Client: The target is a DUF4404 family protein from Spongiibacteraceae.

Target sequence: MDPKQLHEQLQRLQTEVDTLSANDENRAKLHALIDDIDRELGTSPQFVLEDTSLQDRVDELVSSFEAEHPTTAGILKDIMVKLASIGV

Starting binder sequence: MPPDDVAFLRQVREIIEAAEASPKKARLILKYVERAFERAGRRDLERRMARLRERYDARDPEIRREVVRVLDEALAAN

The two are predicted to dock like this:
């Protein structure tokens, strides 16, 4: 898996975050997710997070966005697959 | 089927065929494959995938092949 492809999807996700209401609780969760994925990519040997995995956080957000924000959910699903490919 | 779902199914096919995801991660991903089939009105594929997800084992090439076959059927319909 090419890390550049994951970075590209993170940029797309940031653009979708800008379209969300500032009041949206999931907006803050998306910001935190992007930051954490960027950090994980910078510390490749240490993917040891608490028991709450990045995959579980992505799953929660996909479920939250799927009905009303299908583009955002699609980007999140793509990220989920890419993370699974690199062992996260 | 929407273009985003098609792209998603192609990526999932690649990962399952190569056995690149742990069983837990694969079952999570296959949940969203089932939802894509539901949105497309393909209950036949949804039910087949649900049974496969329940039994999924990345070490079993027959299960992986069956999953890939369902994905290929969906992708052939474009």
């Amino acid at each position: 898996m090419d890390p550049k492809q994951l970075h590209e999807q993170l940029q797309r996700l940031q653009t979708e975050v800008d379209t969300l209401s500032a009041n949206d609780e999931n907006r803050a969760k998306l910001h935190a997710l992007i930051d954490d994925i960027d950090r994980e990519l910078g510390t490749s040997p240490q993917f040891v997070l608490e028991d709450t995995s990045l995959q579980d956080r992505v799953d929660e957000l996909v479920s939250s966005f799927e009905a009303e924000h299908p583009t955002t959910a699609g980007i999140l699903k793509d990220i989920m697959v890419k993370l699974a490919s690199i062992g996260v | 089927m929407p273009p985003d779902d098609v792209a998603f199914l192609r990526q999932v096919r690649e990962i399952i065929e190569a056995a690149e995801a742990s069983p837990k991660k694969a079952r999570l991903i296959l949940k969203y494959v089932e939802r894509a089939f539901e949105r497309a009105g393909r209950r036949d594929l949804e039910r087949r995938m649900a049974r496969l997800r329940e039994r999924y084992d990345a070490r079993d090439p027959e299960i992986r092949r069956e999953v890939v076959r369902v994905l290929d059927e969906a992708l052939a319909a474009n």

Consultant: All the structures and binding outcomes here are computational predictions, and none has been measured.

Client: What does the first step, binder Gln11 to His, do?

Consultant: Gln11, in the binder's first helix, hydrogen bonds to target Asp78 and Lys82. The predicted effect is negative, so the starting design remains the baseline, the best design so far. The variant has no reliable pose, but a rigid ring may fit here less easily than a flexible amide.

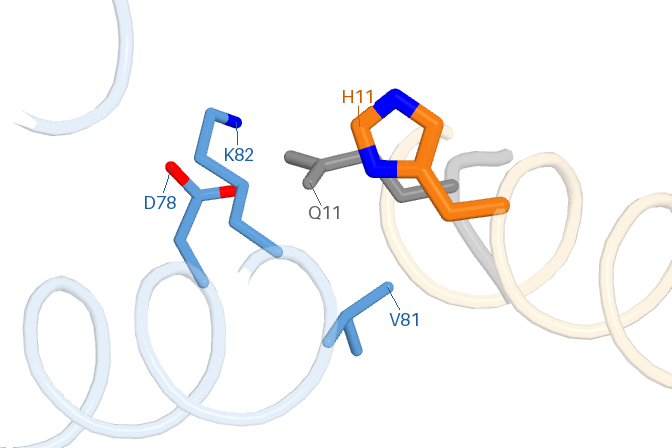
Binder Gln11 to His, with the old side chain in gray, the new one in orange, and target Asp78, Val81 and Lys82 in blue. These views use one predicted model apiece and draw its polar contacts as dashes; the text goes by what most predictions agree on, which may be fewer bonds.

Client: And binder Phe8 to His, in the same helix?

Consultant: Phe8 rests against target Lys77 and Val81. The variant underperforms in silico and is dropped. Its contacts are uncertain, though the more polar histidine probably makes a poorer partner for valine and the hydrocarbon stem of lysine.

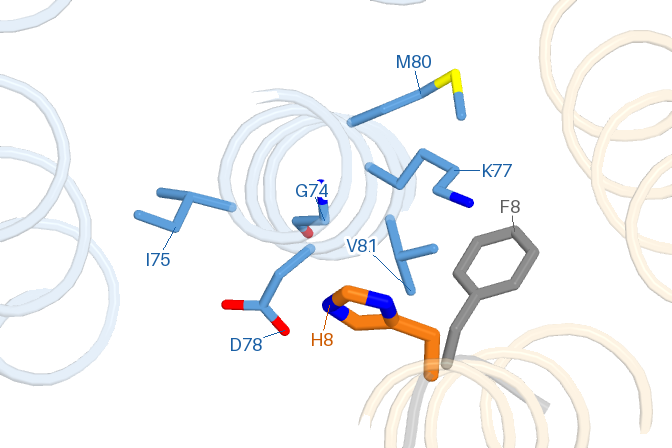
Binder Phe8 to His, overlaid on the baseline pose near target Lys77, Asp78, Met80 and Val81.

Client: How about binder Ile15 to Asn?

Consultant: Ile15, further along that helix, touches target Val81 and Ser85. This edit is predicted to be harmful, so isoleucine stays. No dependable pose emerges; the likely cost is placing a polar amide against the target's nonpolar valine.

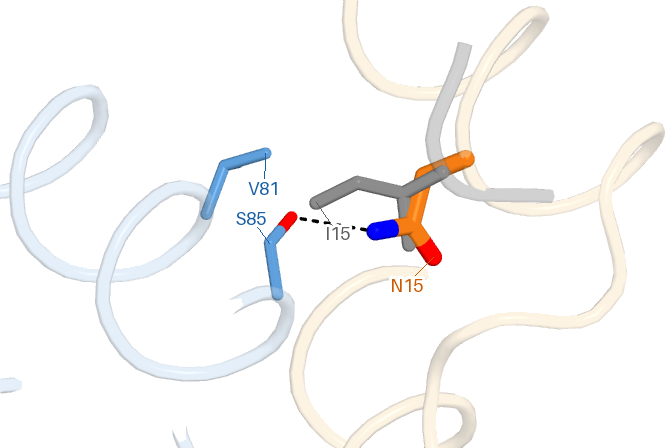
Binder Ile15 to Asn, beside target Val81 and Ser85.

Client: What happens with binder Arg35 to Glu?

Consultant: Arg35, in the second helix, forms a salt bridge with target Glu66. Reversing the charge has a negative predicted effect, and the baseline holds. The new geometry is unclear, but glutamate would presumably turn that attraction into repulsion.

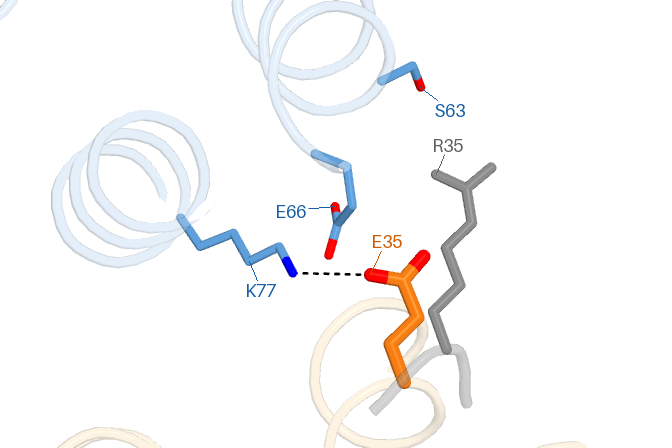
Binder Arg35 to Glu, with target Ser63, Glu66 and Lys77.

Client: The next step is binder Gln11 to Gly. Do its hydrogen bonds to target Asp78 and Lys82 matter?

Consultant: The edit is predicted to be harmless, though it brings no gain and is not kept. Glycine only grazes target Val81. Those hydrogen bonds therefore seem dispensable, which suggests that histidine's trouble comes from what it adds to the site.

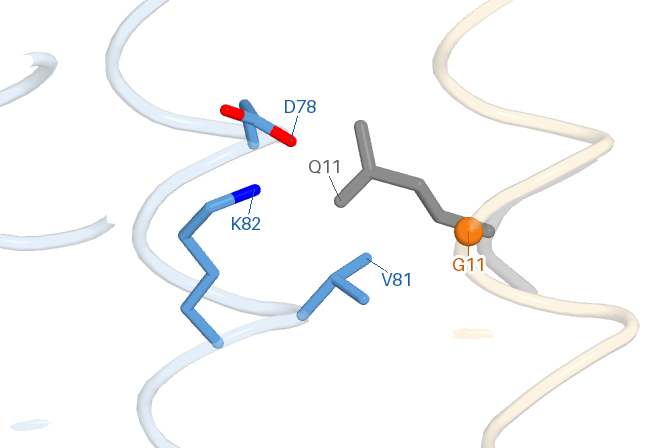
Binder Gln11 to Gly, opposite target Asp78, Val81 and Lys82.

Client: What about binder Gln11 to Phe together with Ile15 to Phe?

Consultant: In the baseline, the glutamine reaches target Asp78 and Lys82, and the isoleucine meets target Val81 and Ser85. The pair underperforms badly in silico and is discarded. It cannot be placed with confidence. Two large rings may crowd the target helix, but neither edit can be blamed alone.

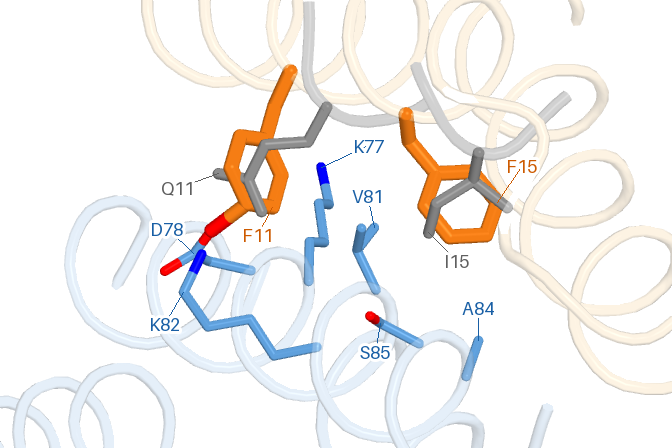
Binder Gln11 to Phe and Ile15 to Phe, near target Asp78, Val81, Lys82 and Ser85.

Client: And binder Gln11 to Glu by itself?

Consultant: This swaps the amide that bonds to target Asp78 and Lys82 for an acid of similar shape. The predicted effect is negative, so glutamine remains. With no trustworthy pose, one can only infer that repulsion from Asp78 outweighs any attraction to Lys82.

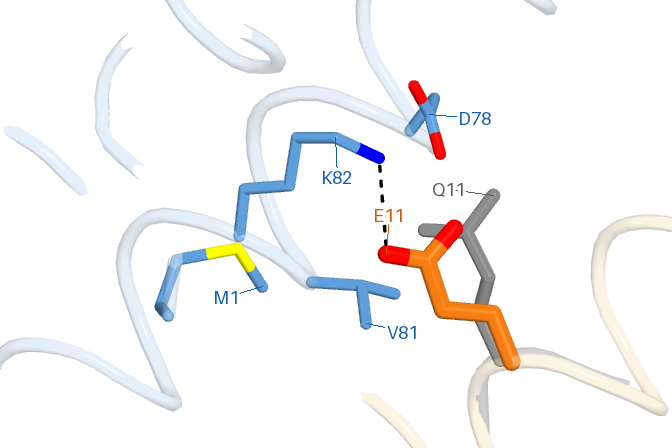
Binder Gln11 to Glu, with target Asp78, Val81 and Lys82.

Client: Suppose the binder takes Asp4 to Ser, Gln11 to Val, Tyr32 to Met and Arg39 to Asn at once?

Consultant: In the first helix, Asp4 brushes target Thr71, and Gln11 bonds as before. In the second, Tyr32 hydrogen bonds to target Asp59 and Ser63 and lies against Val62, Lys77 and Met80. Binder Arg39 pairs with target Glu66, close to the like-charged Lys77. The combination is predicted to be very harmful and is set aside. No clear pose results. Losing the well-connected tyrosine ring is a plausible cause, though this step does not isolate it.

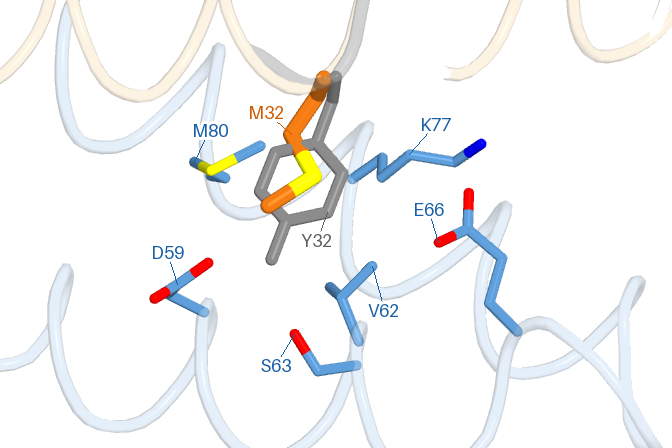
Binder Tyr32 to Met, overlaid on the baseline pose among target Asp59, Val62, Ser63, Lys77 and Met80.

Client: How do binder Tyr32 to Trp and Glu34 to Ile fare?

Consultant: Tyr32 spans the target patch around Asp59, Val62 and Met80, while binder Glu34, in the same helix, has no lasting target contact. This variant outperforms the baseline in silico and replaces it. Trp32 keeps a hydrogen bond to target Asp59 and also presses against Val62, Ser63, Glu66, Lys77 and Met80. Binder Ile34 stays off the target. The broader ring probably covers the patch better, although the two edits share the credit.

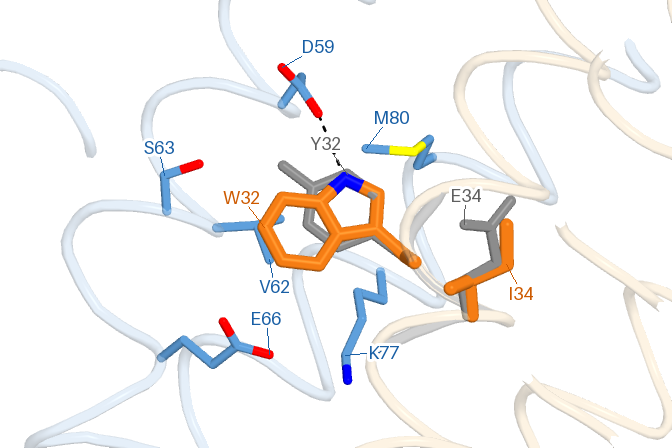
Binder Tyr32 to Trp and Glu34 to Ile, with target Asp59, Val62, Glu66, Lys77 and Met80.

Client: What about binder Ala7 to His?

Consultant: Ala7, in the first helix, makes no consistent contact with the target. The edit is predicted to be helpful and joins the baseline. His7 just skims target Asp78, too little contact to explain the gain.

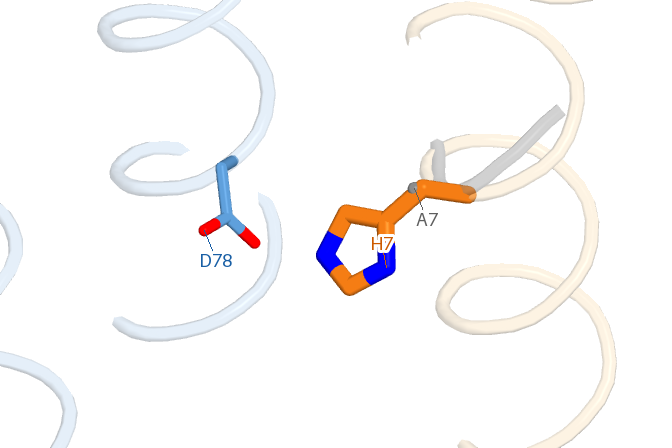
Binder Ala7 to His, near target Asp78.

Client: And binder Ser22 to Thr with Trp32 to Asp?

Consultant: Ser22 sits in a loop without a regular target partner, whereas Trp32 bonds to target Asp59 and covers the patch around Val62 and Met80. The predicted effect is strongly negative, and neither edit is kept. The pose is unresolved. Aspartate is the likelier culprit, since it removes the ring and would bring negative charge near target Asp59 and Glu66.

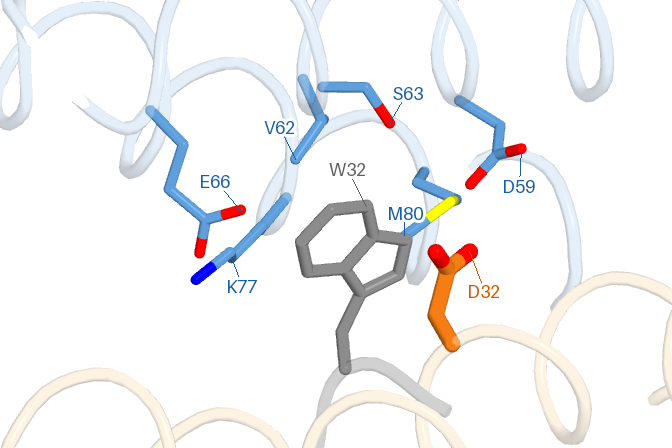
Binder Trp32 to Asp, among target Asp59, Val62, Glu66, Lys77 and Met80.

Client: What does binder Ile15 to Val do?

Consultant: Ile15 now leans on target Val81. The predicted effect is neutral, so the baseline keeps isoleucine. Valine holds the same contact, suggesting that a slightly smaller side chain suffices if it stays nonpolar.

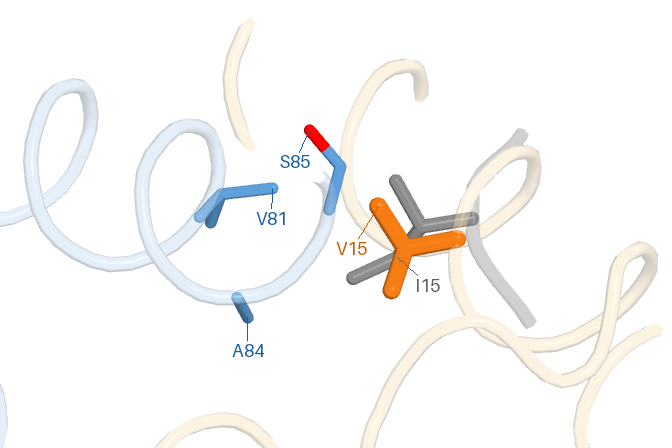
Binder Ile15 to Val, beside target Val81, Ala84 and Ser85.

Client: How about binder Lys25 to Ala?

Consultant: Lys25, early in the second helix, lies along target Gln55 and Ala84 and hydrogen bonds to the backbone of target Gly87 and Val88. Alanine outperforms it in silico and is carried forward. Only the Gln55 contact remains, so added contacts are not the reason. Perhaps confining a long, charged side chain here costs more than its hydrogen bonds return.

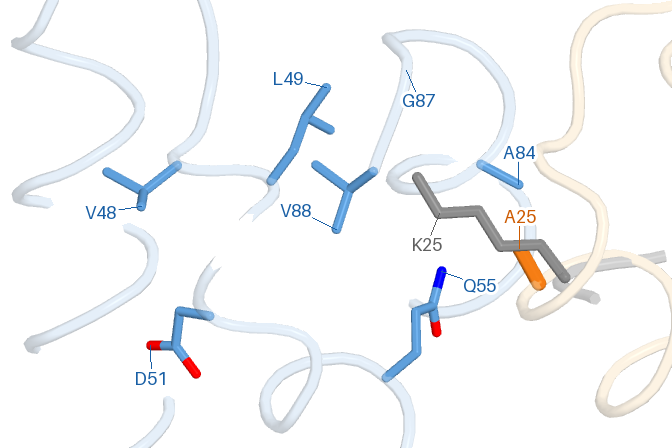
Binder Lys25 to Ala, with target Gln55, Ala84, Gly87 and Val88.

Client: What comes of binder Phe8 to Tyr plus Gln11 to Tyr?

Consultant: Phe8 contacts target Lys77 and Val81, and binder Gln11 bonds to target Asp78. Together the edits are predicted to be very harmful, leaving the baseline unchanged. Tyr8 keeps the old ring's partners, while Tyr11 meets target Val81 and Lys82. Some contacts appear elsewhere, but binder Lys24 loses its salt bridge to target Asp56, and binder Ile29 leaves target Met80. A bulky ring at position 11 may shift the whole binder.

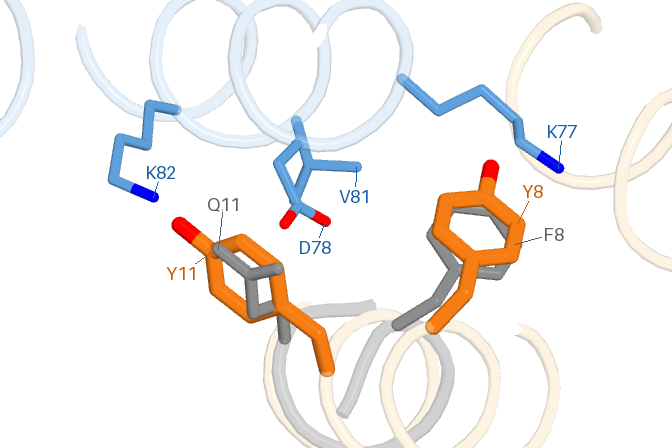
Binder Phe8 to Tyr and Gln11 to Tyr, opposite target Lys77, Asp78, Val81 and Lys82.

Client: And binder Gln11 to Ser with Trp32 to His?

Consultant: The glutamine bonds to target Asp78, and the tryptophan has its broad footprint around target Asp59, Val62 and Met80. This variant roughly matches the baseline in silico and is not adopted. Ser11 touches target Val81, while His32 retains the bond to target Asp59 and contact with Val62 and Met80. New hydrogen bonds, from binder His7 to target Asp78 and binder Arg35 to target Ser63, may offset the smaller ring.

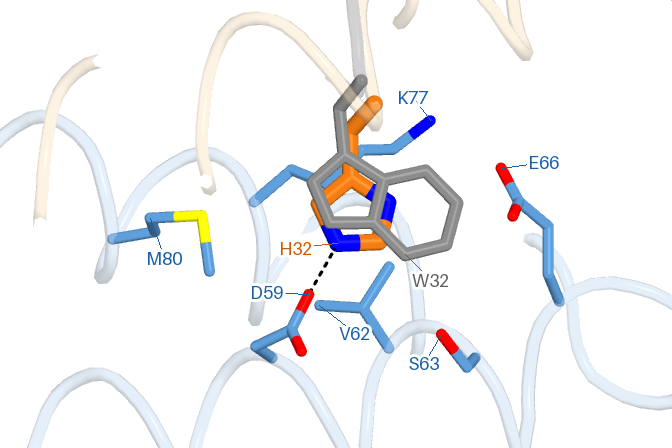
Binder Trp32 to His, with target Asp59, Val62, Ser63 and Met80.

Client: What if a step combines binder Ile15 to Val, Glu20 to Ala, Ile29 to Leu and Arg39 to Lys?

Consultant: Ile15 touches target Val81, the loop's Glu20 touches target Ser85, and Ile29, in the second helix, sits against target Met80 and Val81. Arg39 by now has no stable target partner. The predicted effect is positive, and all four enter the baseline. Val15 and Ala20 meet target Ser85, Leu29 keeps isoleucine's partners, and Lys39 lies near the like charge of target Lys77. Binder Gln11, Lys24 and Ala25 gain packing against target Val81, Asp56 and Ala84, respectively. The surfaces may settle together more closely, but no single edit can claim that.

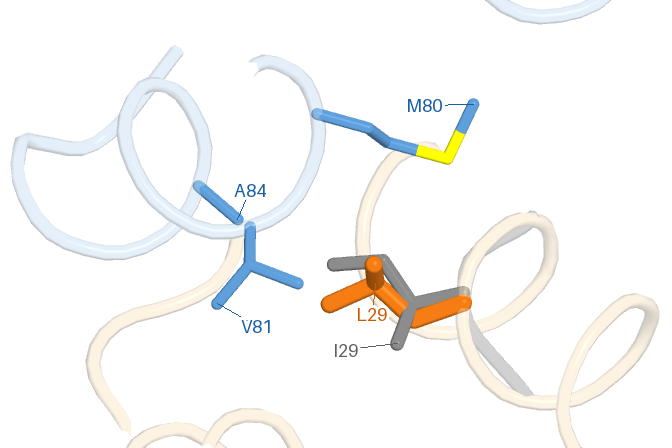
Binder Ile29 to Leu, beside target Met80, Val81 and Ala84.

Client: How about binder Phe8 to Tyr with Ala20 to Val?

Consultant: The phenylalanine still rests on target Lys77 and Val81, and the alanine on target Ser85. The pair is predicted to be harmless but no better, so the baseline stands. Both new residues keep those partners, with contacts gained and lost elsewhere. Tyrosine thus seems tolerable at position 8, pointing to binder Tyr11 as the likelier problem in the double tyrosine variant.

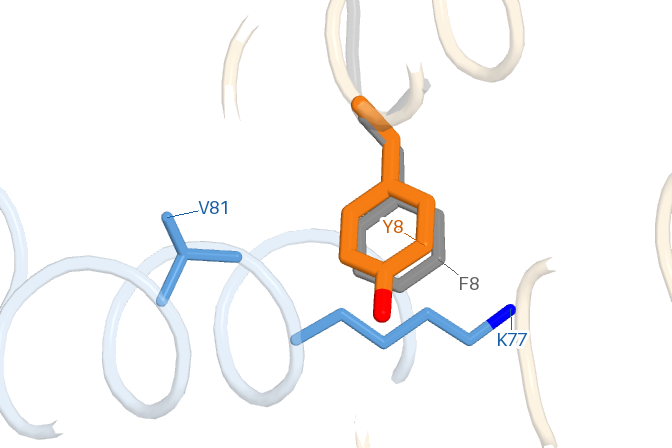
Binder Phe8 to Tyr, against target Lys77 and Val81.

Client: And binder Phe8 to Val, Lys24 to Leu, Leu29 to Ala and Trp32 to Asp?

Consultant: Phe8 and Leu29 flank target Val81, also reaching target Lys77 and Met80, respectively. Binder Lys24 touches target Thr52 and forms a salt bridge with Asp56, and binder Trp32 covers its usual patch. The variant underperforms by a wide margin in silico and is rejected. It has no convincing pose, probably because so much nonpolar contact disappears along with a salt bridge, though the individual costs cannot be separated.

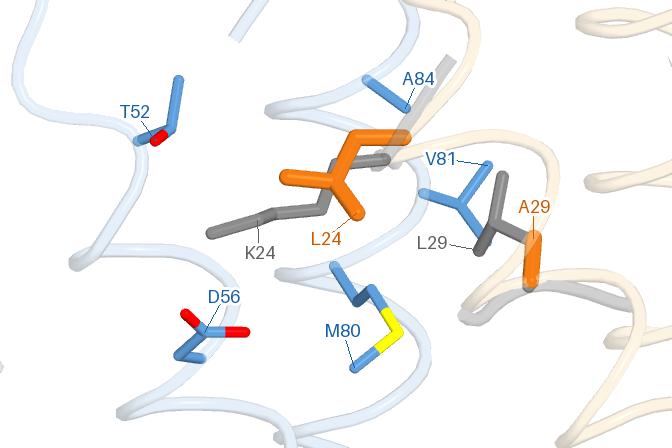
Binder Lys24 to Leu and Leu29 to Ala, overlaid on the baseline pose near target Thr52, Asp56, Met80 and Val81.

Client: Which design comes out best overall?

Consultant: The baseline carrying His7, Val15, Ala20, Ala25, Leu29, Trp32, Ile34 and Lys39. It far outperforms the starting binder in silico, and its interface is predicted with confidence.

Final binder sequence: MPPDDVHFLRQVREVIEAAAASPKAARLLLKWVIRAFEKAGRRDLERRMARLRERYDARDPEIRREVVRVLDEALAAN

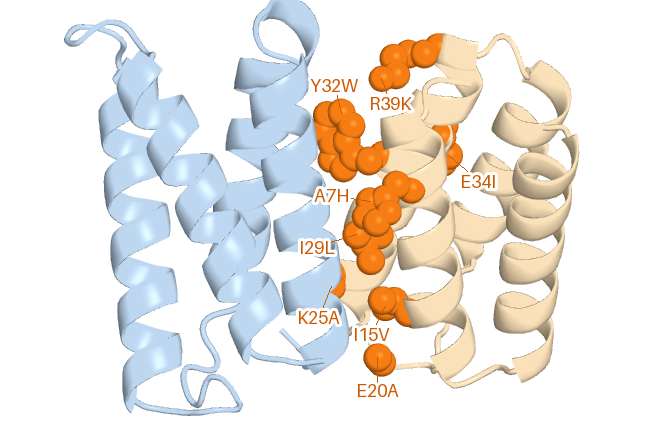
The whole final complex, with the target in pale blue, the binder in pale orange and side chains that differ from the start as orange spheres.

Client: So what does this target want from a binder?

Consultant: The predictions favor a nonpolar core over target Val62, Met80 and Val81. On the binder, that means an aromatic ring at 32 that can hydrogen bond to target Asp59, with tryptophan in the best design, plus phenylalanine or perhaps tyrosine at 8, leucine or isoleucine at 29, and valine or isoleucine at 15. Alanine is favored over lysine at 25, and histidine over alanine at 7. Around the core, binder Lys24, Lys31 and Arg35 pair with target Asp56, Asp59 and Glu66, and binder Asp5 with target Lys77, although of these only Arg35 is edited alone.

The predictions disfavor histidine at binder position 8, asparagine at 15, and an acid at 35 or, judging from combined edits, at 32. Position 11 can lose its side chain at little predicted cost, but glutamate and rings there appear best avoided.